# Antibody substitutions at the surface of a GCN5 family acetyltransferase

The target is a GCN5 family acetyltransferase from Alteromonadales.

Target sequence: MTKFYSKSFNELSALELYNLMKLRVDVFVVEQNCPYEELDGLDTAQQTQHILGYDNNELVAYARCLAPNTSYENSAAIGRVLVKQSHRGKGLAQAVVSLAKDICVSHWPDNGIEISAQCYLTDFYEAQGFKIVGEQYLEDGIPHIHMIAV

Starting antibody Fv, with heavy (H:) and light (L:) chains each numbered sequentially: VH: QVQLVQSGAEVRKPGASVTVSCKTSGYTFTDYRMVWVRQAPGQGLEWMGVIYLSGSYKYFAQKFKGRVTLTRDTSTSTVFMELSSLRSDDTAIYYCARTRPFDGFDDRSLTPEFWGQGTLVTVSS VL: DIVMTQSPLSLPVTPGEAASISCRSSQSIVGRDGNTYLDWYLQKPGQSPQLLIYLVSNRFTGVPHRFSGSGSGTEFTLKISRVEAEDVGVYYCMQVQYVSTFGQGTKVEIK

A model of the two together, with the target as the first chain:
Amino acid sequence: MTKFYSKSFNELSALELYNLMKLRVDVFVVEQNCPYEELDGLDTAQQTQHILGYDNNELVAYARCLAPNTSYENSAAIGRVLVKQSHRGKGLAQAVVSLAKDICVSHWPDNGIEISAQCYLTDFYEAQGFKIVGEQYLEDGIPHIHMIAV
Amino acid sequence: QVQLVQSGAEVRKPGASVTVSCKTSGYTFTDYRMVWVRQAPGQGLEWMGVIYLSGSYKYFAQKFKGRVTLTRDTSTSTVFMELSSLRSDDTAIYYCARTRPFDGFDDRSLTPEFWGQGTLVTVSS
Amino acid sequence: DIVMTQSPLSLPVTPGEAASISCRSSQSIVGRDGNTYLDWYLQKPGQSPQLLIYLVSNRFTGVPHRFSGSGSGTEFTLKISRVEAEDVGVYYCMQVQYVSTFGQGTKVEIK
């Protein structure tokens, strides 16, 4: 059974921090071949929440919640959504996004939630209550689009 | 049994618009994206565009941008393709084609698996 | 756009013989997930296209084992080990990335 936690940067142990960064690099940089700045300086912000999904002490799912006015004016942000390859197809992406949304509402109840979604995932995020806003654009050569949830 | 049944043949004059419908049955309509492909007489297949599950996300081959509108109606399980500003070289058989099922976060495939019977659109002056 | 080039464009065959169709892409069609997005379709005379092979080598449900796909990089091949009369028609390769494109088609006929 996968268990989920929300932790600020200061609540992470050094090992937890290493493991989540390794997982992000393994998925986004190595697997998806996106050799751009994975560490963007926002992971250490005091209001940032790291959503961690564990299966038997193994980190297998992750998302990052950023406070309003960090990436988007008047909106919290969810990003870095991933599931470890060995644990895909089991609903963990839905579970981690659901918790990330709940954490955003709990911490910033008067703000919406905004994401920059890869376009092929628009159906996934619409099922999670997000709606498309605006036109698509390229980010690291990949089509993206903004989506919001209230 | 999966079925994609398209509307009947159409004849139009240059400059007009046409709408082709694709009524589906035998599967859960909201689980599948829809691709549109055309084939001019004696020619090969030409990919036109795709519409995603809710209809809010869609995109097209460059030559059709600004002239093609894709919509879907969940209450009738039907997808619609409208082509405007018709020209004689738009004379073709137009196909709808259902993709593989969308099965979540990691599905990247848009392979057209099941095809409608085709709709002949003739544009002549 | 990614250009898909098929050869031959016309392929007369005798039933029971093998047939081979080549498809070349103008650039890599390997996605960021490591999959190669290459499909094969058959359009029999007077019919809609039907999927044969997806992701280079996977047979679609109900497709006979005499059909096989292979290839890597930008070079792909569809093979029919023993052509049957029902296999006549036009075969298309298709790259299935963001904006998809078809090859020109290969017409397979009984000679």
């Amino acid at each position: 059974m996968t268990k989920f936690y929300s932790k600020s940067f200061n609540e992470l142990s050094a090992l937890e921090l290493y493991n989540l960064m390794k997982l992000r690099v393994d998925v986004f940089v190595v697997e998806q071949n996106c050799p751009y700045e994975e560490l963007d300086g926002l992971d250490t912000a005091q209001q940032t929440q790291h959503i961690l999904g564990y299966d038997n002490n193994e980190l297998v799912a992750y998302a990052r919640c950023l406070a309003p006015n960090t990436s988007y004016e008047n909106s919290a942000a969810i990003g870095r959504v991933l599931v470890k390859q060995s644990h895909r197809g089991k609903g963990l992406a839905q579970a981690v996004v659901s918790l990330a949304k709940d954490i955003c509402v709990s911490h910033w109840p008067d703000n919406g939630i905004e994401i920059s979604a890869q376009c092929y995932l628009t159906d996934f995020y619409e099922a999670q209550g997000f709606k498309i806003v605006g036109e698509q654009y390229l980010e690291d050569g990949i089509p993206h689009i903004h989506m919001i949830a209230v | 049994q999966v079925q994609l049944v398209q509307s009947g043949a159409e004849v139009r004059k240059p400059g007009a618009s046409v709408t082709v419908s694709c009524k589906t049955s035998g599967y859960t309509f909201t689980d599948y994206r829809m691709v549109w492909v055309r084939q001019a007489p004696g020619q090969g297949l030409e990919w036109m565009g795709v519409i995603y599950l809710s209809g809010s996300y869609k995109y097209f081959a460059q030559k059709f941008k600004g002239r093609v509108t894709l919509t879907r109606d969940t209450s009738t399980s039907t997808v619609f393709m409208e082509l405007s500003s018709l020209r004689s070289d738009d004379t073709a058989i137009y196909y709808c084609a259902r993709t593989r099922p969308f099965d979540g976060f990691d599905d990247r495939s848009l392979t057209p698996e099941f095809w409608g019977q085709g709709t002949l659109v003739t544009v002549s002056s | 756009d990614i250009v898909m080039t098929q050869s031959p464009l016309s392929l007369p065959v005798t039933p029971g013989e093998a047939a081979s169709i080549s498809c070349r892409s103008s650039q890599s069609i390997v996605g960021r997930d490591g999959n190669t997005y290459l499909d094969w379709y058959l359009q029999k005379p007077g019919q809609s296209p039907q999927l044969l092979i997806y992701l280079v080598s996977n047979r679609f449900t109900g497709v006979p084992h005499r059909f096989s796909g292979s290839g890597s990089g930008t070079e792909f091949t569809l093979k029919i080990s023993r052509v049957e009369a029902e296999d006549v028609g036009v075969y298309y390769c298709m790259q299935v990335q963001y904006v998809s494109t078809f090859g020109q088609g290969t017409k397979v006929e009984i000679k």

All structures and binding changes described here were predicted by a computational model, not measured.

## CDR-H1 and CDR-H2

The first variant, H:Ser56Asn, was predicted to impair binding severely relative to the starting design. H:Ser56 had hydrogen-bonded to target Glu126, and with asparagine the model found no reliable binding arrangement. The longer amide may not fit where the small hydroxyl did, so the start remained the working design.

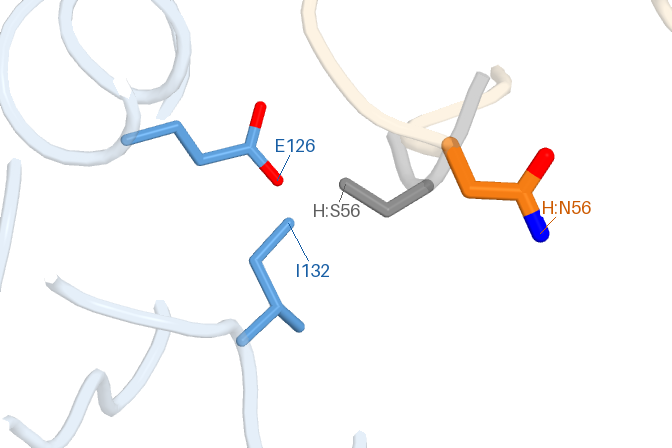
H:Ser56Asn overlaid on the earlier pose near target Glu126 and Ile132, with the old side chain gray, the new one orange and target residues blue. Each close-up shows one of several predicted models, with close polar atoms joined by dashes; the text counts only contacts that most of the models share.

H:Arg33Leu with H:Tyr57Arg also came out far behind in the prediction. H:Arg33 had formed a salt bridge with target Asp123 and a hydrogen bond to the backbone of target Tyr120, neither possible for a leucine side chain. H:Tyr57 had rested against target Cys119 and Thr122 and hydrogen-bonded to Gln136. The complex became too uncertain to interpret, and either substitution could have been responsible.

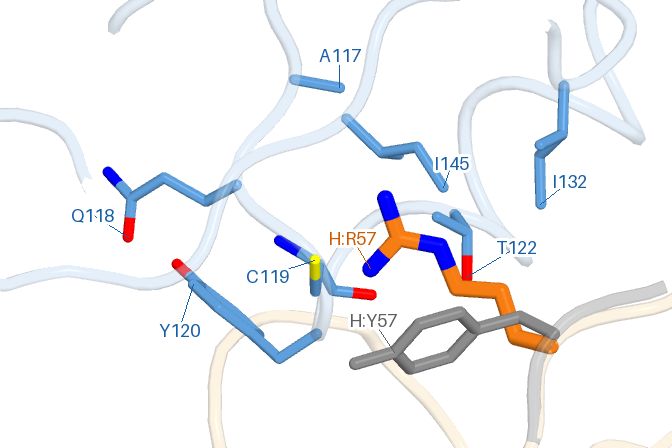
H:Tyr57Arg overlaid on the earlier pose near target Cys119, Thr122 and Ile132.

## CDR-H3

With H:Phe105Gln and H:Asp106Glu, computed binding went down. H:Phe105 had nestled among target Val81, Ala93, Leu121 and Phe124, whereas glutamine reached only Ala93. H:Asp106 had formed a salt bridge with target Arg88, which glutamate only grazed despite having the same charge. Either loss could explain the decline.

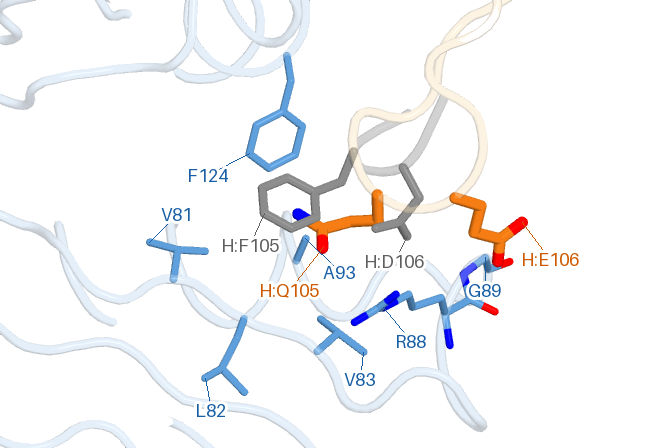
H:Phe105Gln and H:Asp106Glu near target Val81, Arg88, Ala93 and Phe124.

H:Asp106Tyr was predicted to improve binding, and it became the working design. Tyrosine gave up the salt bridge but lay against target Arg88 and Val83 and hydrogen-bonded to the Val83 backbone. The neighboring H:Phe105 also gained contact with target Tyr125. An exposed salt bridge competes with water, so a ring with a well-placed hydroxyl may have been worth more.

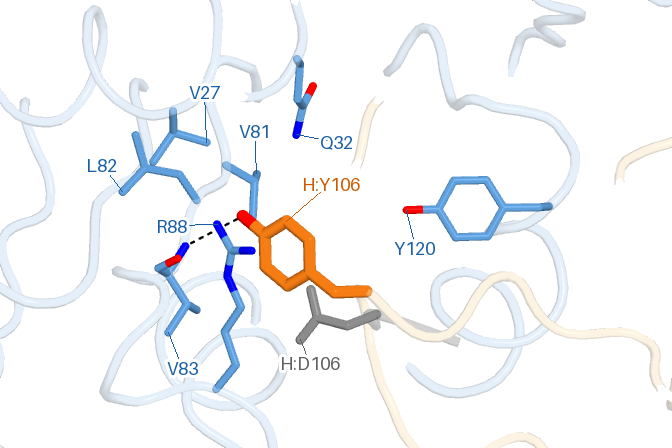
H:Asp106Tyr beside target Val83 and Arg88.

Pairing H:Phe105Asp with H:Arg108Lys sent computed binding sharply down, and no dependable pose emerged. Aspartate put a charge where phenylalanine had filled a hydrophobic patch, a plausible cause. However, lysine also removed the flat guanidinium group of H:Arg108, which had leaned on target Tyr120.

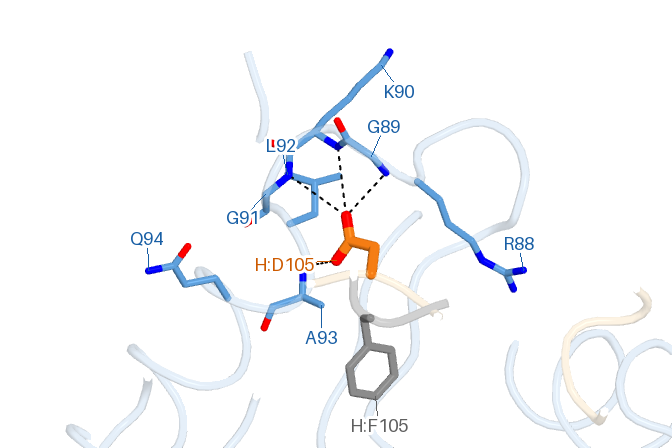
H:Phe105Asp near target Arg88, Leu92 and Ala93.

## Across the heavy-chain loops

The variant carrying H:Arg33Gln and H:Tyr106Gly was far inferior by the score. Glutamine lacked the charge to pair with target Asp123, and glycine removed the ring that had met target Val83 and Arg88. The model could not place the antibody convincingly, and the two effects could not be separated.

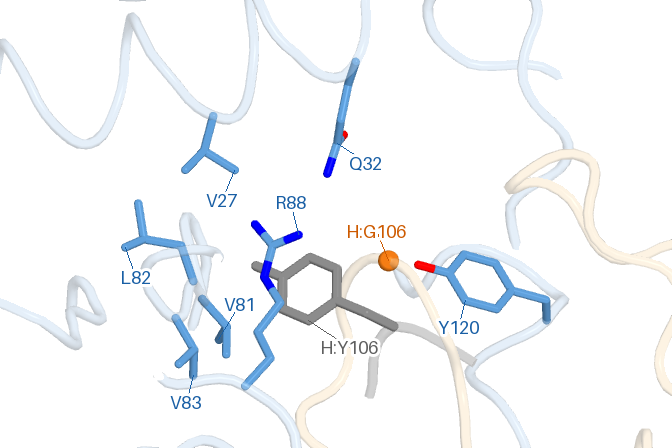
H:Tyr106Gly with target Val81, Val83 and Arg88.

Together, H:Tyr52Trp and H:Ser54Ile were predicted to be very damaging. H:Tyr52 had sat against target Tyr120 and Asp123, while H:Ser54 had hydrogen-bonded to target Glu126. Tryptophan added bulk and isoleucine removed a hydroxyl, but with no trustworthy structure the cause remained open.

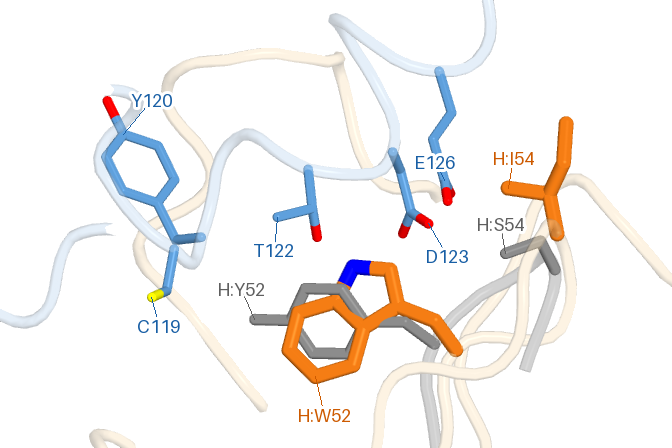
H:Tyr52Trp and H:Ser54Ile overlaid on the earlier pose near target Tyr120, Asp123 and Glu126.

H:Tyr52His came out far behind the working design in the prediction. Histidine kept the contacts with target Tyr120 and Asp123 and added a hydrogen bond to Thr122, while L:Tyr98 gained contact with target Tyr120. Yet H:Leu53 lost its packing and backbone hydrogen bond to target Asp123, and H:Ser54 lost its bond to target Glu126. Tyrosine's particular shape may have held the rest of CDR-H2 in place.

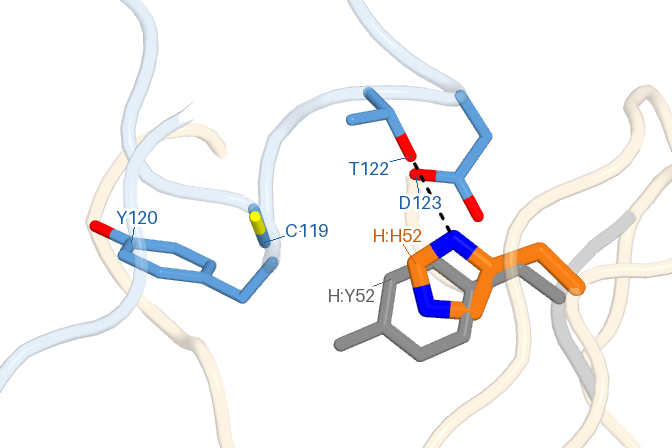
H:Tyr52His beside target Tyr120, Thr122 and Asp123.

H:Tyr106Phe was predicted to impair binding. The ring still met target Val83 and Arg88, but the hydrogen bond to the Val83 backbone disappeared. Because only a hydroxyl was removed, that bond probably accounted for part of tyrosine's advantage.

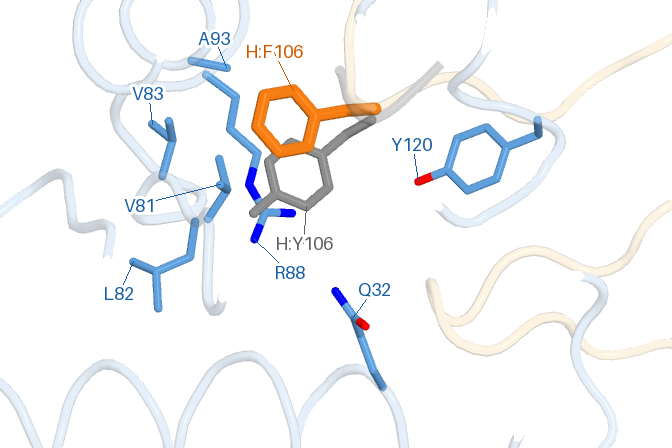
H:Tyr106Phe beside target Val83 and Arg88.

When H:Arg33Gln was tried alone, computed binding fell steeply. No credible pose remained, which suggested that arginine's charge and reach toward target Asp123 and the Tyr120 backbone anchored the interface. This substitution could by itself account for the earlier result with H:Tyr106Gly, leaving glycine's effect unknown.

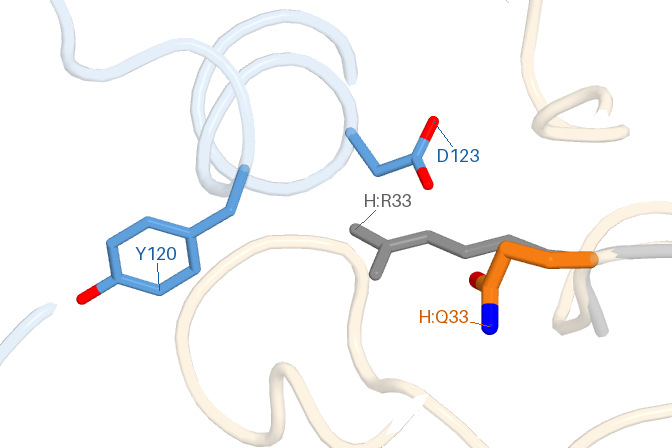
H:Arg33Gln overlaid on the earlier pose near target Tyr120 and Asp123.

For H:Phe105His, the prediction was also strongly unfavorable. Histidine still touched target Val81, Ala93, Leu121 and Phe124, kept a backbone hydrogen bond to Tyr120, and exchanged packing against Tyr125 for a hydrogen bond. Such similar contacts did not explain so large a drop, though burying a polar ring among hydrophobic side chains may have been costly.

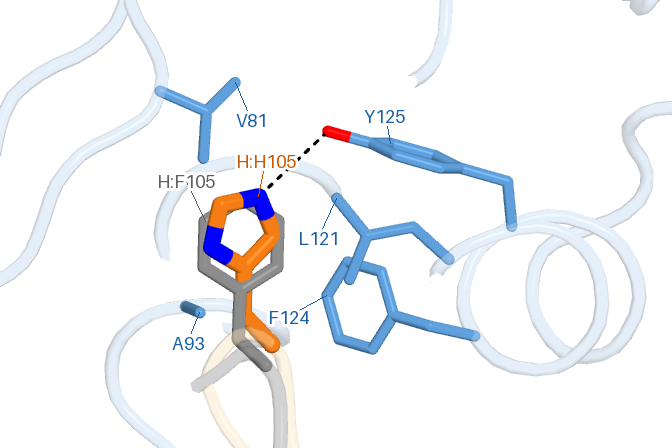
H:Phe105His among target Val81, Ala93, Leu121, Phe124 and Tyr125.

## CDR-L1 and CDR-H3

L:Arg32Leu was predicted to be tolerated, with little change in binding. In the working design, arginine had touched target Gln32, Cys34 and Ile142 and formed a salt bridge with Asp140. Leucine retained only the Gln32 and Ile142 contacts, so the salt bridge apparently contributed little. The working design kept arginine.

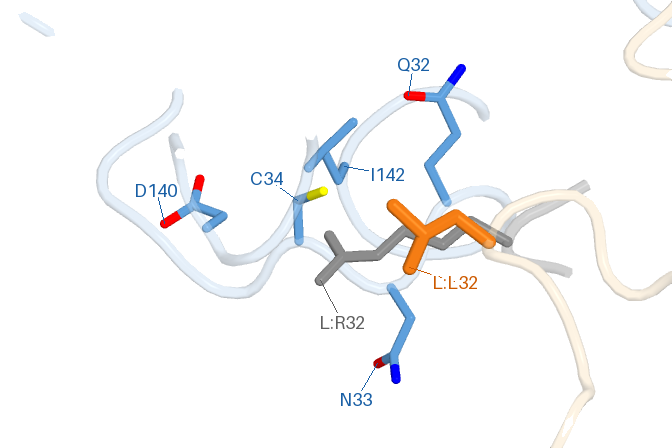
L:Arg32Leu near target Gln32, Cys34, Asp140 and Ile142.

The combination of H:Phe105Leu and H:Arg108Val was inferior by the score. Leucine covered most of the hydrophobic patch but lost the packing on target Tyr125 and the backbone hydrogen bond to Tyr120. Valine still touched target Tyr120, and L:Tyr98 now did too. Leucine may have filled the patch less completely, although valine could also have contributed to the decline.

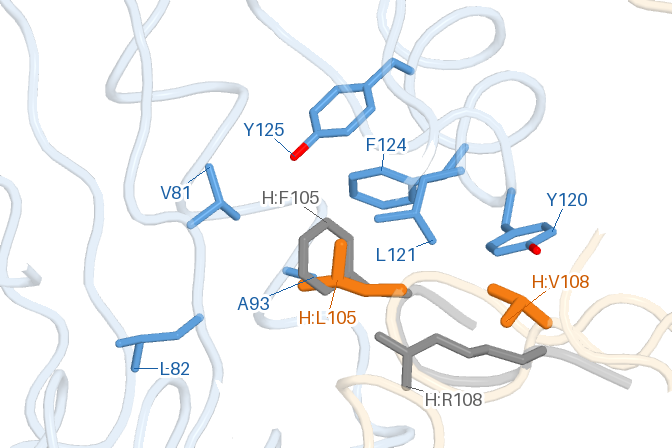
H:Phe105Leu and H:Arg108Val near target Tyr120, Leu121, Phe124 and Tyr125.

L:Arg32Lys left computed binding essentially level and was not carried forward. Lysine kept the positive charge but contacted only target Ile142. Together with the leucine variant, this suggested a permissive position.

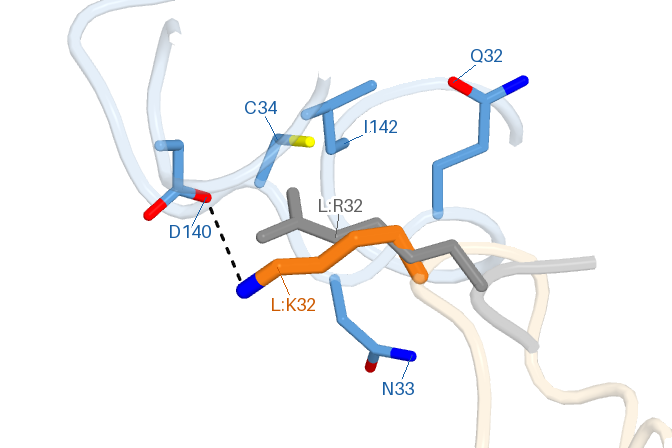
L:Arg32Lys near target Gln32, Asp140 and Ile142.

## Around target Asp123 and the periphery

H:Thr30Ser with H:Leu53Arg came out ahead in the prediction, and both entered the working design. Neither residue at H:30 made lasting contact with the target. H:Arg53 packed against target Asp123 and bonded to it through the backbone, just as leucine had, so the contacts did not explain the gain. A positive charge near the aspartate might have helped, but neither substitution was tested alone.

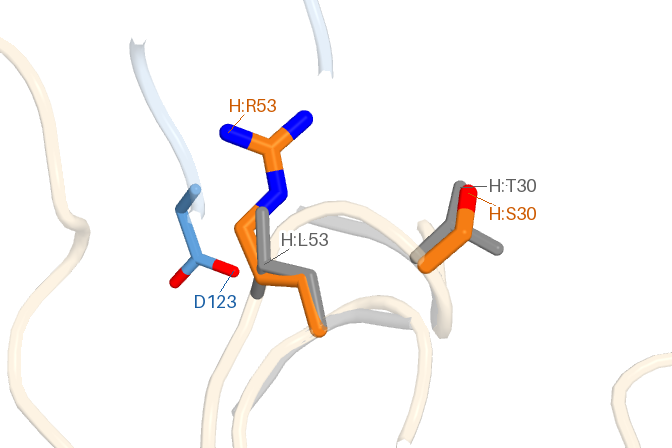
H:Leu53Arg and H:Thr30Ser with target Asp123.

H:Phe102Tyr with L:Tyr37Glu was predicted to be roughly neutral, and the working design stayed unchanged. The ring at H:102 remained against target Asp123 and Phe124 but no longer touched Tyr120. L:37 had no stable target contact before or after. The pair appeared to be accommodated without adding anything.

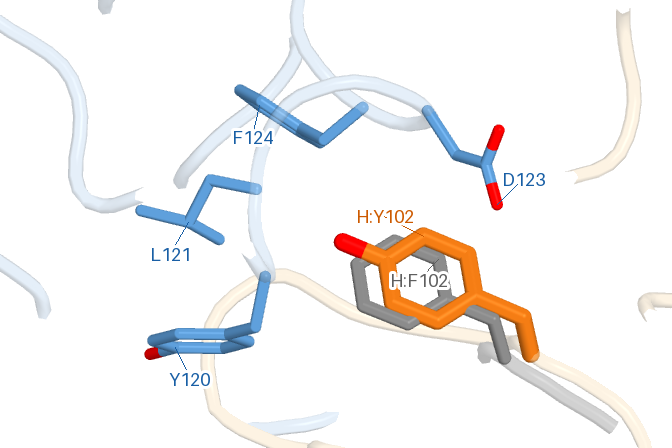
H:Phe102Tyr near target Tyr120, Asp123 and Phe124.

With H:Asp31Ser and H:Glu113Leu, computed binding went down, and neither was kept. Neither position consistently touched the target in either design. Elsewhere, H:Arg53 gained a salt bridge with target Asp123, while H:Phe102 lost contact with target Phe124. The effect was presumably indirect, perhaps through loop shape or overall charge.

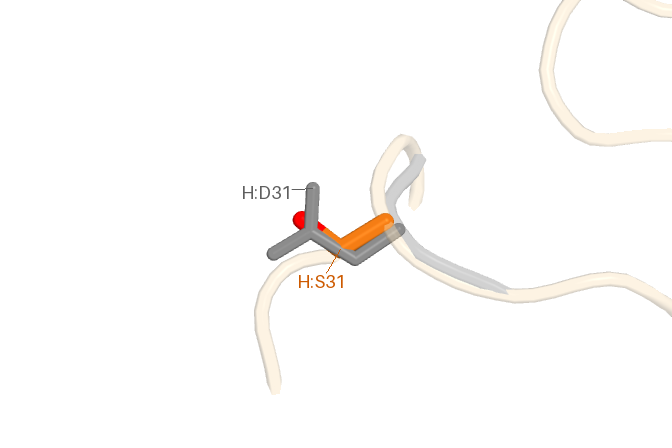
H:Asp31Ser, with no target residue close enough to be drawn.

## The resulting interface

The best design carried H:Thr30Ser, H:Leu53Arg and H:Asp106Tyr. It was predicted to bind far better than the start, with moderate confidence in the modelled interface.

Final sequences: VH: QVQLVQSGAEVRKPGASVTVSCKTSGYTFSDYRMVWVRQAPGQGLEWMGVIYRSGSYKYFAQKFKGRVTLTRDTSTSTVFMELSSLRSDDTAIYYCARTRPFDGFYDRSLTPEFWGQGTLVTVSS VL: DIVMTQSPLSLPVTPGEAASISCRSSQSIVGRDGNTYLDWYLQKPGQSPQLLIYLVSNRFTGVPHRFSGSGSGTEFTLKISRVEAEDVGVYYCMQVQYVSTFGQGTKVEIK

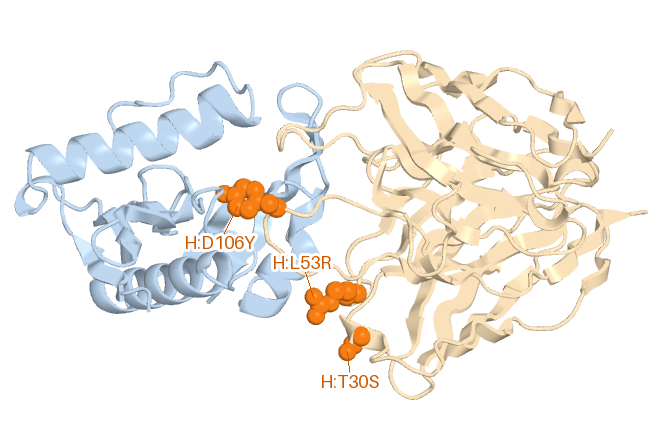
The final complex, with the target pale blue, the antibody pale orange and the side chains that differ from the start as orange spheres.

The predictions favored an interface carried mainly by the heavy chain. Arginine at H:33 paired with target Asp123 and the Tyr120 backbone. Phenylalanine at H:105 filled the target patch of Val81, Ala93, Leu121, Phe124 and Tyr125. At H:106, tyrosine was preferred, with its ring against target Arg88 and its hydroxyl able to reach the Val83 backbone.

In CDR-H2, the predictions favored tyrosine at H:52 against target Tyr120 and Asp123, and a small hydroxyl at H:56 facing target Glu126. H:Ser54, H:Tyr57, H:Arg108 and the aromatic ring at H:102 also made contacts, but these positions, like H:53, were changed only in pairs, so their needs were less certain. L:32 accepted either a hydrophobic or a positive side chain.

The changes to avoid, according to the predictions, were removing the charge at H:33, placing polar residues at H:105, resizing H:52 or H:56, and dropping the hydroxyl at H:106. A new hydrogen bond or salt bridge did not guarantee better computed binding, especially when neighboring contacts were lost.